Q: The target is a four-helix bundle protein with this sequence: MDLVRQIYQHTFSFPKEEMYGLTSQMRRAAVSIPANIAEGQDRNSTGKFRQFLGIAKGSLAELLTLIILSQNLDFLKPESSKLLLTNCEEVAKMLNGLLKSISQKN

The starting design is a 76-residue minibinder: SAEKAVEEAFEELIEKFGDKQPGIARNLELAIKLGNYEAAEIVARIFGTEDFDDEEEQRAVAEKLEKIRKVIRARQ

Computed backbone of the complex, before any changes:
């Protein structure tokens, strides 16, 4: 997933003391999104799928916070932050589209 | 001021619709408080991707988001 690749790329130069802090948290949140989508897709229940999409949506919100804070701390350039946030918007559209399709089938 | 107008529009959006997306709403508030209006515009667009319960709610959210976008664009 392009968002995960970009998060790893843009956190590579973060201060080393953030390896177990901000860098780790951002990478974990980014990976959690596609992991929970895949887990939900593998289930035979729309209720379970909705639950995993909810978890993915929570991880997206966490990632947004971490991107905004990283820019404020000058770990991310404004251009990098904008790129990452714009990719988050695309993921949000996809997640909300999937949630809407499940609700219409129920 | 333009900053105050954006803050007021954001506060109205959160008051009326924030419970649907509390995490995204907090991120919008954070971006505004830090003066990062470019981030705030993107987060507001993310807020607008939510499937609100009816067309009236969806239209009301879109109207407030457009007001926020206009103020932010006027600054740039």
């Amino acid at each position: 997933m392009d968002l995960v690749r970009q998060i790893y790329q843009h956190t590579f130069s973060f201060p080393k003391e953030e390896m177990y802090g901000l860098t780790s948290q951002m990478r974990r949140a980014a990976v959690s999104i596609p992991a929970n989508i895949a887990e939900g897709q593998d289930r035979n229940s729309t209720g379970k799928f909705r639950q995993f999409l909810g978890i993915a949506k929570g991880s997206l919100a966490e990632l947004l916070t971490l991107i905004i804070l990283s820019q404020n701390l000058d770990f991310l350039k404004p251009e990098s932050s904008k790129l990452l946030l714009t990719n988050c918007e695309e993921v949000a559209k996809m997640l909300n589209g999937l949630l809407k399709s499940i609700s219409q089938k129920n | 001021s333009a900053e105050k107008a954006v803050e007021e529009a954001f506060e109205e959006l959160i008051e009326k619709f924030g419970d649907k997306q509390p995490g995204i709403a907090r991120n919008l508030e954070l971006a505004i408080k830090l003066g990062n209006y470019e981030a705030a515009e993107i987060v507001a667009r993310i807020f607008g991707t939510e499937d609100f319960d009816d067309e009236e709610e969806q239209r009301a959210v879109a109207e407030k988001l457009e007001k926020i976008r206009k103020v932010i664009r006027a600054r740039q």

Where do they meet?

A: On a helical face of the target. All structures and outcomes here are computed from models of the complex, not measured.

The binder's second helix lies along target Ala61, Leu64, Thr65, Ile68, Leu69 and Asn72. Its third helix covers the stretch from target Lys82 to Asn96, including target Leu85 and Glu89, while target Lys57 and Lys100 add positive charge. Residues belong to the binder unless marked as the target's.

Q: The first step combines Lys16Glu, Gln21Asn and Gly23Glu. Lys16 has no lasting contact, Gln21 grazes target Lys57, and Gly23 just reaches target Ala61. What happens?

A: The design ranks higher and becomes the running best. Glu23 now rests against target Ala61, while contacts at the other two positions are unchanged. Replacing glycine may add packing and steady the helix, though its share of the gain is not isolated.

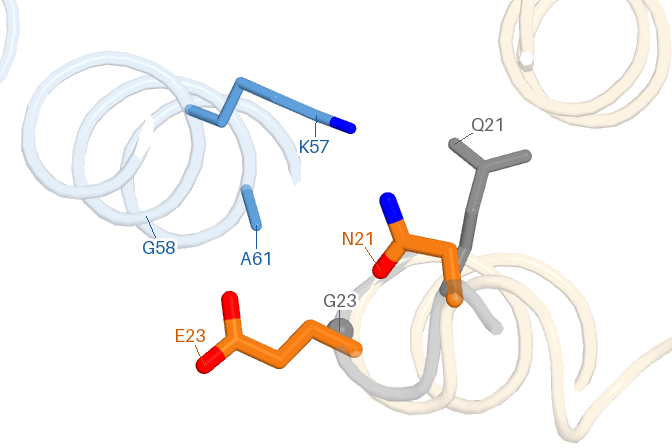
Gly23Glu and Gln21Asn, with old side chains gray, new ones orange, and target Lys57, Gly58 and Ala61 blue. Dashes in these pictures mark polar contacts in a single prediction; the description keeps to bonds found in a majority of the models.

Q: What about Ala31Leu, Ala39Asp and Arg45His? The alanines brush target Ile68 and Leu85, respectively, and Arg45 lies against target Glu89, forming a salt bridge.

A: Computed binding goes down sharply, and no reliable pose emerges. Histidine is shorter than arginine and mostly neutral, so the bridge may be lost; crowding or buried charge at the alanine sites could also contribute.

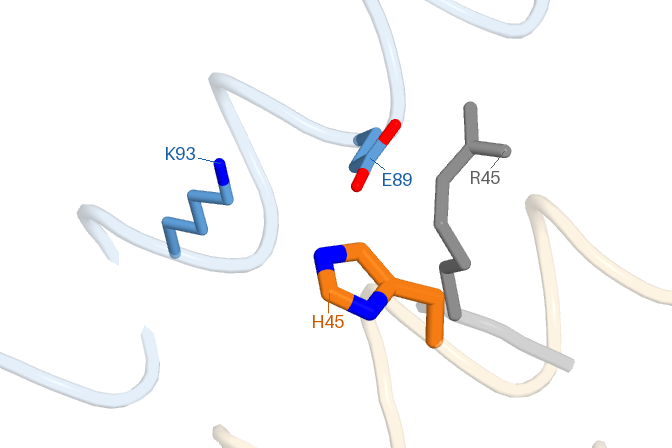
Arg45His laid onto the earlier pose, near target Glu89 and Lys93.

Q: Asp51, in a loop, leans on target Lys100. How does Asp51Tyr fare?

A: It ranks about level, so aspartate stays. Tyrosine leans on the same lysine, suggesting that this contact does not require a negative charge.

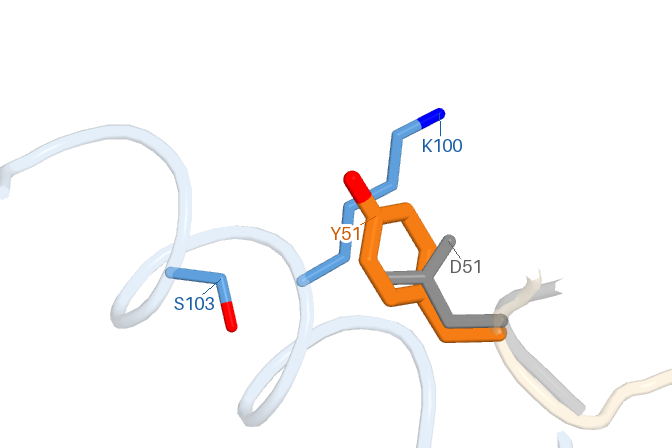
Asp51Tyr beside target Lys100 and Ser103.

Q: And Ala31Glu with Glu50Pro? Ala31 skims target Ile68, and Glu50 forms a salt bridge with target Lys57.

A: That is a large predicted loss, leaving the binder's placement uncertain. Proline cannot make the bridge and may distort the third helix, while Glu31 would bring charge toward a hydrophobic surface.

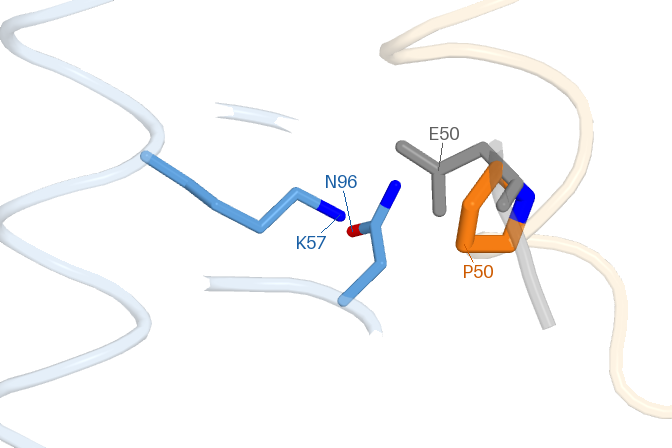
Glu50Pro with target Lys57 and Asn96.

Q: Next come Asn27Tyr, Leu30Met and Ile42Tyr. What do the old residues touch, and what follows?

A: Asn27 sits against target Leu64 and Thr65, hydrogen-bonding to the backbone of target Ala61 and Thr65 and to that threonine's side chain. Leu30 covers target Ile68 and Leu69; Ile42 meets target Lys82 and Leu85. The variant ranks far lower, without a dependable pose. Bulky tyrosines may not fit, and Tyr27 is unlikely to reproduce asparagine's hydrogen bonds.

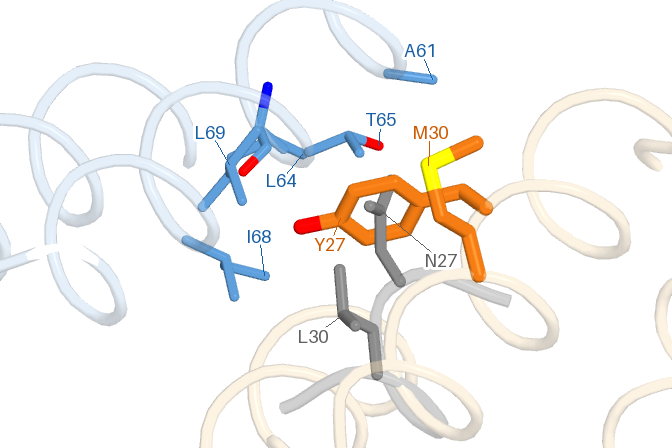
Asn27Tyr and Leu30Met with target Ala61, Leu64, Thr65, Ile68 and Leu69.

Q: What of Ala31Phe, Ile42Phe and Arg45Lys? These alter the light touch on target Ile68, the packing against target Lys82 and Leu85, and the bridge to target Glu89.

A: The predicted effect is strongly negative, with no trustworthy arrangement of the complex. The rings may overfill the interface, and lysine keeps arginine's charge but not its reach or hydrogen-bonding geometry.

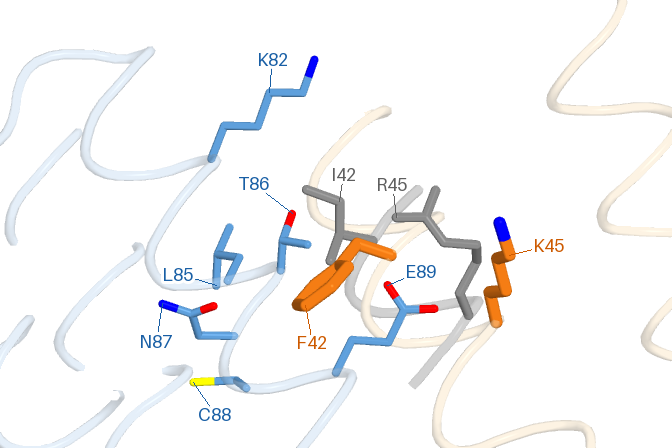
Ile42Phe and Arg45Lys overlaid on the earlier pose, with target Lys82, Leu85, Thr86 and Glu89.

Q: Glu55 and Glu57, in the fourth helix, make no sustained target contact. What do Glu55Pro and Glu57Phe do?

A: They bring a large predicted gain, and both join the running best. Neither new residue engages the target, but in the nearby loop Asp53 gains a salt bridge to target Lys100 as Asp51 lets go of it. Proline may set the start of the helix and reposition the loop, though the contacts do not establish the cause or which replacement matters.

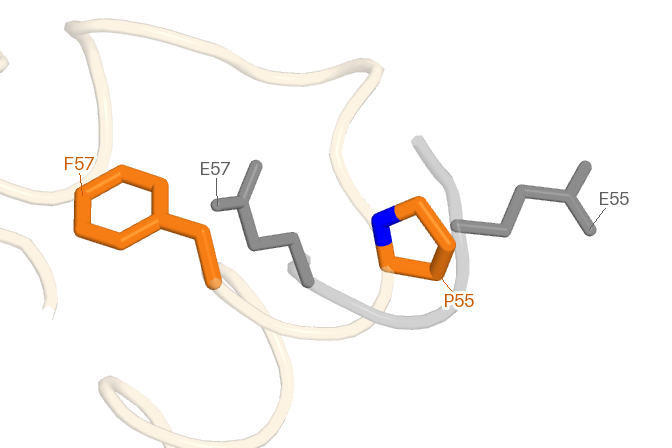
Glu55Pro and Glu57Phe, with the old binder laid onto the new pose and no target residue close enough to draw.

Q: How about Ala31Arg and Glu38Asp? Ala31 lightly touches target Ile68, while Glu38 has no regular partner on the target.

A: The pair is expected to reduce affinity greatly, and the pose is unresolved. Every larger residue tried at position 31 accompanies such a loss, which suggests limited room, although none is tried alone.

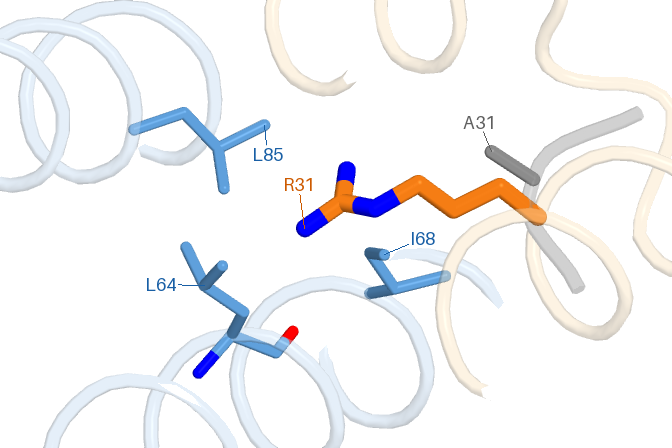
Ala31Arg placed on the earlier pose, among target Leu64, Ile68 and Leu85.

Q: Leu30 covers target Ile68 and Leu69, while Arg45 and Asp53 bridge to target Glu89 and Lys100. What follows from Leu30Tyr, Arg45Asn and Asp53Tyr?

A: Computed binding goes down. Tyr30 keeps leucine's partners and adds target Thr65, and Ile46 picks up target Ala92. Asn45 and Tyr53 still touch their partners, but without salt bridges. Lost charge pairing at position 45 or an awkward ring at position 30 may outweigh the added packing.

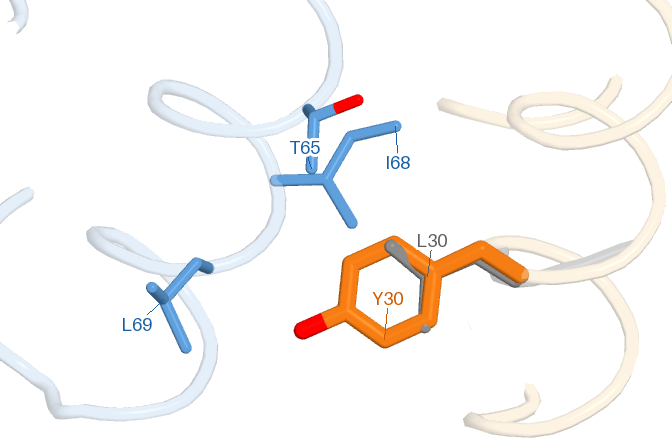
Leu30Tyr against target Thr65, Ile68 and Leu69.

Q: Take Glu23Thr, Asn36Ala and Glu38Leu. Glu23 rests on target Ala61, Asn36 hydrogen-bonds to target Gln71, and Glu38 makes no lasting contact. How does that compare?

A: It ranks far below the running best and cannot be placed with confidence. Alanine cannot supply Asn36's side-chain hydrogen bond, and threonine suits a helix less well than glutamate; either could contribute.

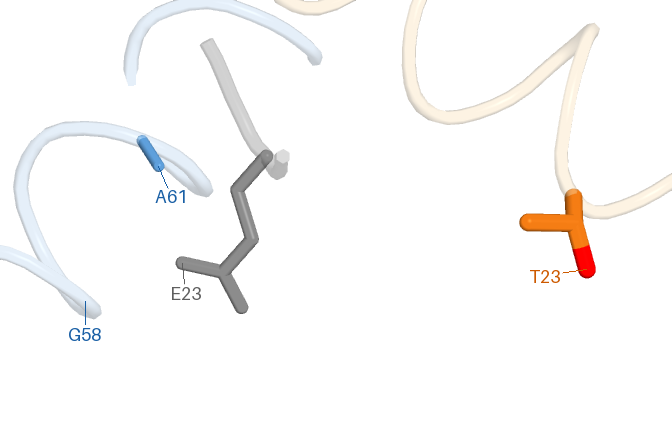
Glu23Thr superimposed on the earlier pose, near target Gly58 and Ala61.

Q: And Ile24Leu with Phe57Asp? Ile24 sits against target Ala61, whereas Phe57 has no stable target contact.

A: The predicted effect is negative. Leu24 gives up target Ala61 and only grazes target Leu64, and Asp53 loses its bridge to target Lys100. Isoleucine's shape may fit better, and Phe57 may support the loop indirectly.

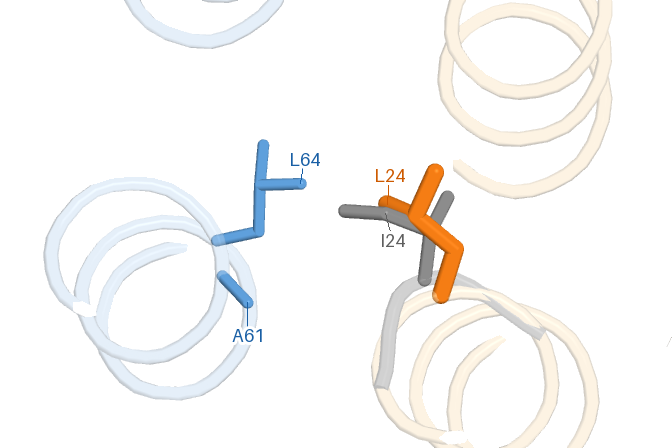
Ile24Leu with target Ala61 and Leu64.

Q: Leu34 touches target Asn72, and Glu50 both bridges to target Lys57 and hydrogen-bonds to target Asn96. What comes of Leu34Phe and Glu50Arg?

A: A large predicted loss results. Phe34 spreads over target Ile68, Leu69 and Asn72, but Arg50 puts positive charge beside target Lys57. Exchanging attraction for repulsion probably costs more than any benefit from the ring.

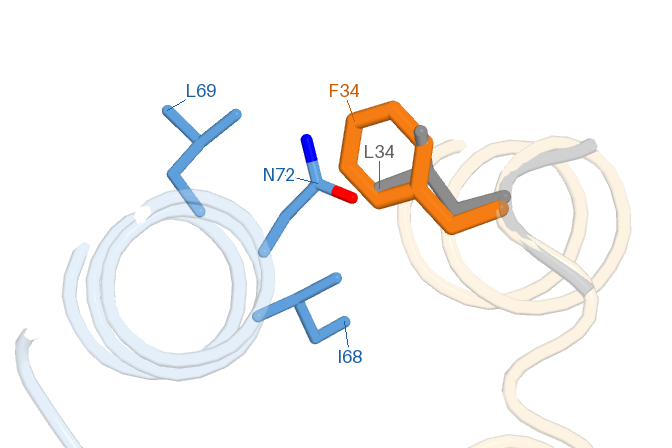
Leu34Phe beside target Ile68, Leu69 and Asn72.

Q: What about Asn36Ser, Glu38Arg and Arg45Lys? Asn36 bonds to target Gln71, Glu38 lacks a lasting contact, and Arg45 pairs with target Glu89.

A: Computed binding falls steeply, and no convincing pose remains. Serine and lysine are shorter than the residues they replace and may miss their partners. Reversing the charge at position 38 could matter too.

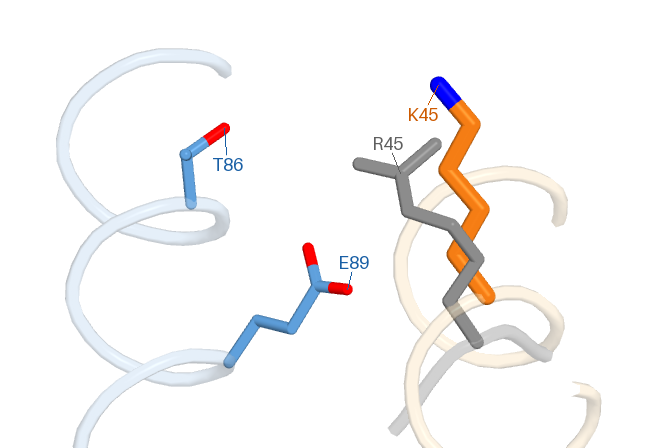
Arg45Lys laid over the earlier pose, with target Thr86 and Glu89.

Q: Ile42 meets target Lys82 and Leu85, and Asp53 pairs with target Lys100. How do Ile42Leu and Asp53Glu fare?

A: They rank much lower, with the binding geometry uncertain. Both preserve chemical character, so shape is the likelier issue, perhaps leucine's different branching against target Leu85. The two effects cannot be separated.

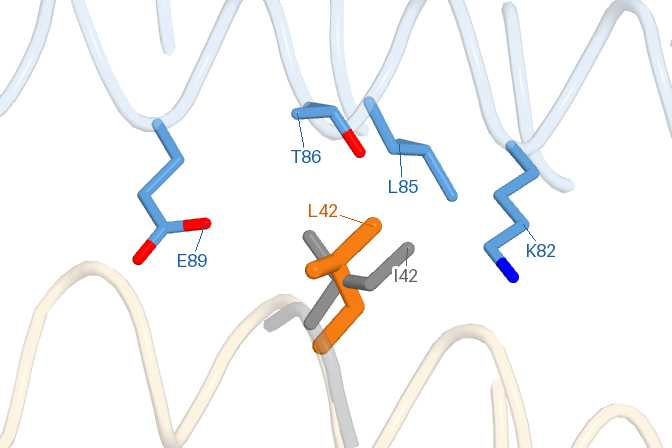
Ile42Leu set onto the earlier pose, with target Lys82, Leu85, Thr86 and Glu89.

Q: And Leu30Asn with Asp53Gln, where leucine covers target Ile68 and Leu69 and aspartate bridges to target Lys100?

A: These are expected to reduce affinity substantially. The binder adopts a different pose, in which Asn30 has no persistent contact and Gln53 hydrogen-bonds to target Ser103. A small polar amide is probably a poor cover for that hydrophobic patch.

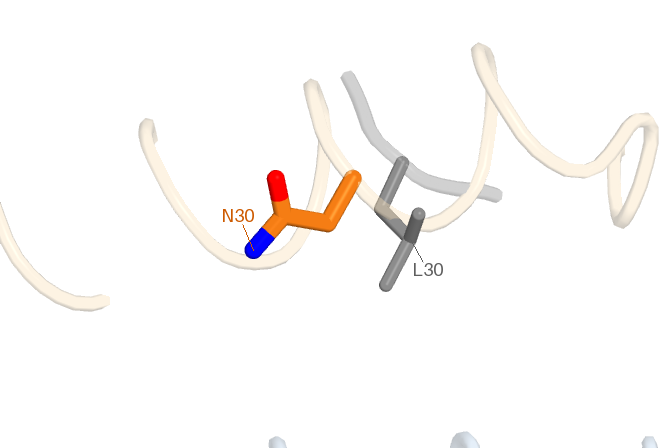
Leu30Asn, with the old binder laid onto the new pose and no target residue within drawing range.

Q: Next are Leu30Phe, Ile42His and Phe52Glu. Leu30 lies on target Ile68 and Leu69, Ile42 on target Lys82 and Leu85, and Phe52 brushes target Lys93. What is the result?

A: The predicted effect is heavily negative, and the pose shifts. Phe30 moves to target Thr65, His42 moves to target Ile68, and Glu52 holds no contact. Glu23 and Ile24 leave target Ala61, and Asn27 trades its backbone hydrogen bond there for one to target Gly58. Altering the hydrophobic contacts seems to slide the helices out of register.

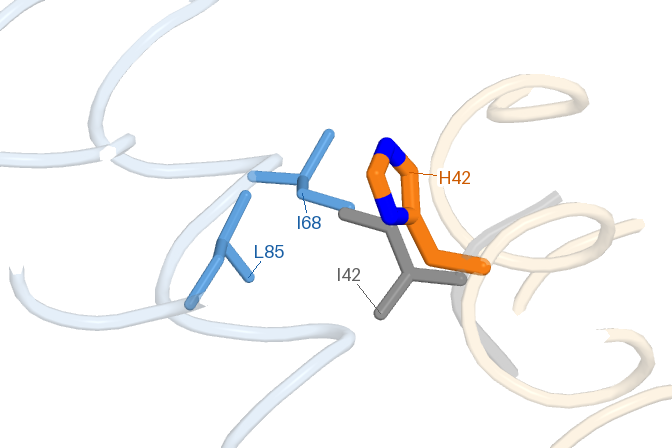
Ile42His near target Ile68 and Leu85, with the old binder laid onto the new pose.

Q: Ala2, in the first helix, has no lasting target contact. What does Ala2Leu do?

A: Computed binding is essentially unchanged, and alanine stays. Leucine does not engage the target either, which probably explains the indifference.

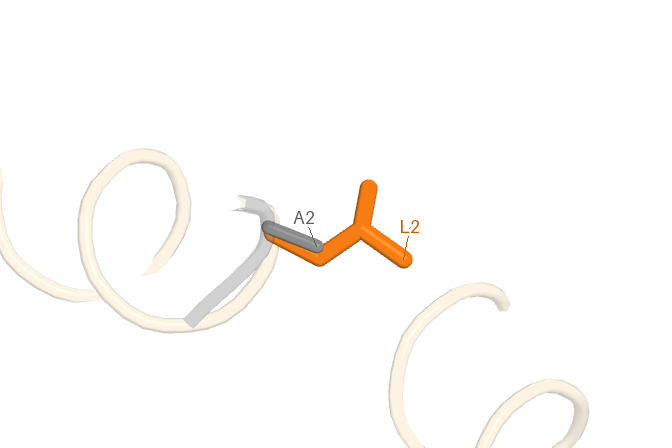
Ala2Leu, with no target residue near enough to show.

Q: The binder's Lys64, in the fourth helix, has no sustained target contact. What about Lys64Leu?

A: It is expected to enhance affinity and enters the running best. The leucine also stays off the target, so contacts do not explain the gain. It might stabilize the binder's own fold.

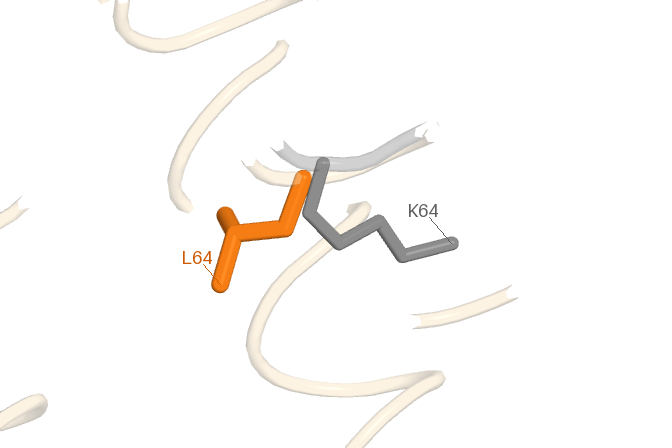
The binder's Lys64Leu, with no target residue close enough to draw.

Q: Asp53 forms a salt bridge with target Lys100. How does Asp53Tyr do alone?

A: It ranks about the same, so aspartate is retained. Tyrosine lies against the lysine instead, suggesting that packing can substitute for this bridge. The earlier loss involving Asp53Tyr therefore more likely reflects Leu30Tyr or Arg45Asn.

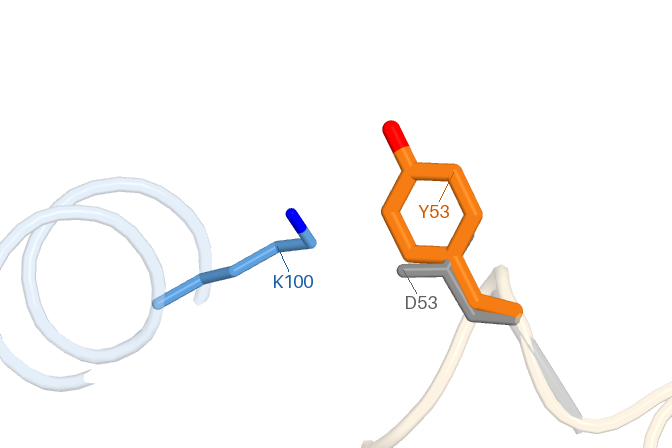
Asp53Tyr beside target Lys100.

Q: Which design is best overall?

A: The one carrying Lys16Glu, Gln21Asn, Gly23Glu, Glu55Pro, Glu57Phe and Lys64Leu. It ranks far higher than the start and has a confidently predicted interface: SAEKAVEEAFEELIEEFGDKNPEIARNLELAIKLGNYEAAEIVARIFGTEDFDDPEFQRAVAELLEKIRKVIRARQ

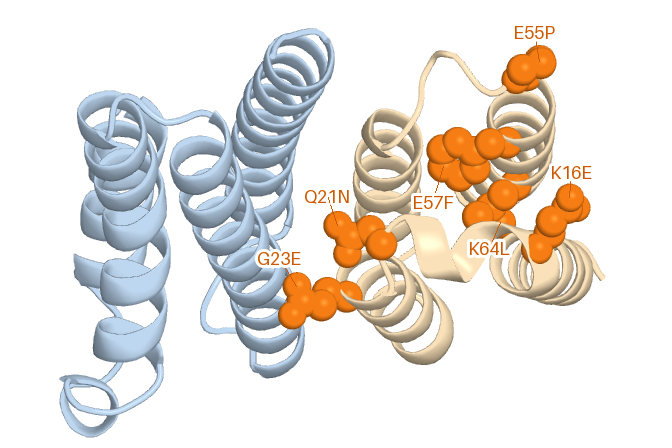
The final complex, with the target pale blue, the binder pale orange, and side chains that differ from the start as orange spheres.

Q: What does this target want from a binder?

A: The predictions favor aliphatic side chains of particular shapes: Ile24 on target Ala61, Leu30 on target Ile68 and Leu69, and Ile42 on target Lys82 and Leu85. Leu34 meets target Asn72, Glu23 adds packing at target Ala61, and Ile46, never varied, covers target Leu64, Cys88 and Glu89.

Around these, they favor matched polar partners: Asn27 for target Ala61 and Thr65, Asn36 for target Gln71, positive Arg45 for target Glu89, and negative Glu50 for target Lys57. Thr49 and Glu50 also hydrogen-bond to target Asn96. The loop facing target Lys100 is more tolerant, accepting aspartate or tyrosine, and replacements in the fourth helix bring predicted gains without direct contact.

They disfavor enlarging Ala31, placing rings or polar groups at positions 30 and 42, shortening Arg45, and setting positive charge beside target Lys57. Those warnings come from combined replacements, so each remains an inference.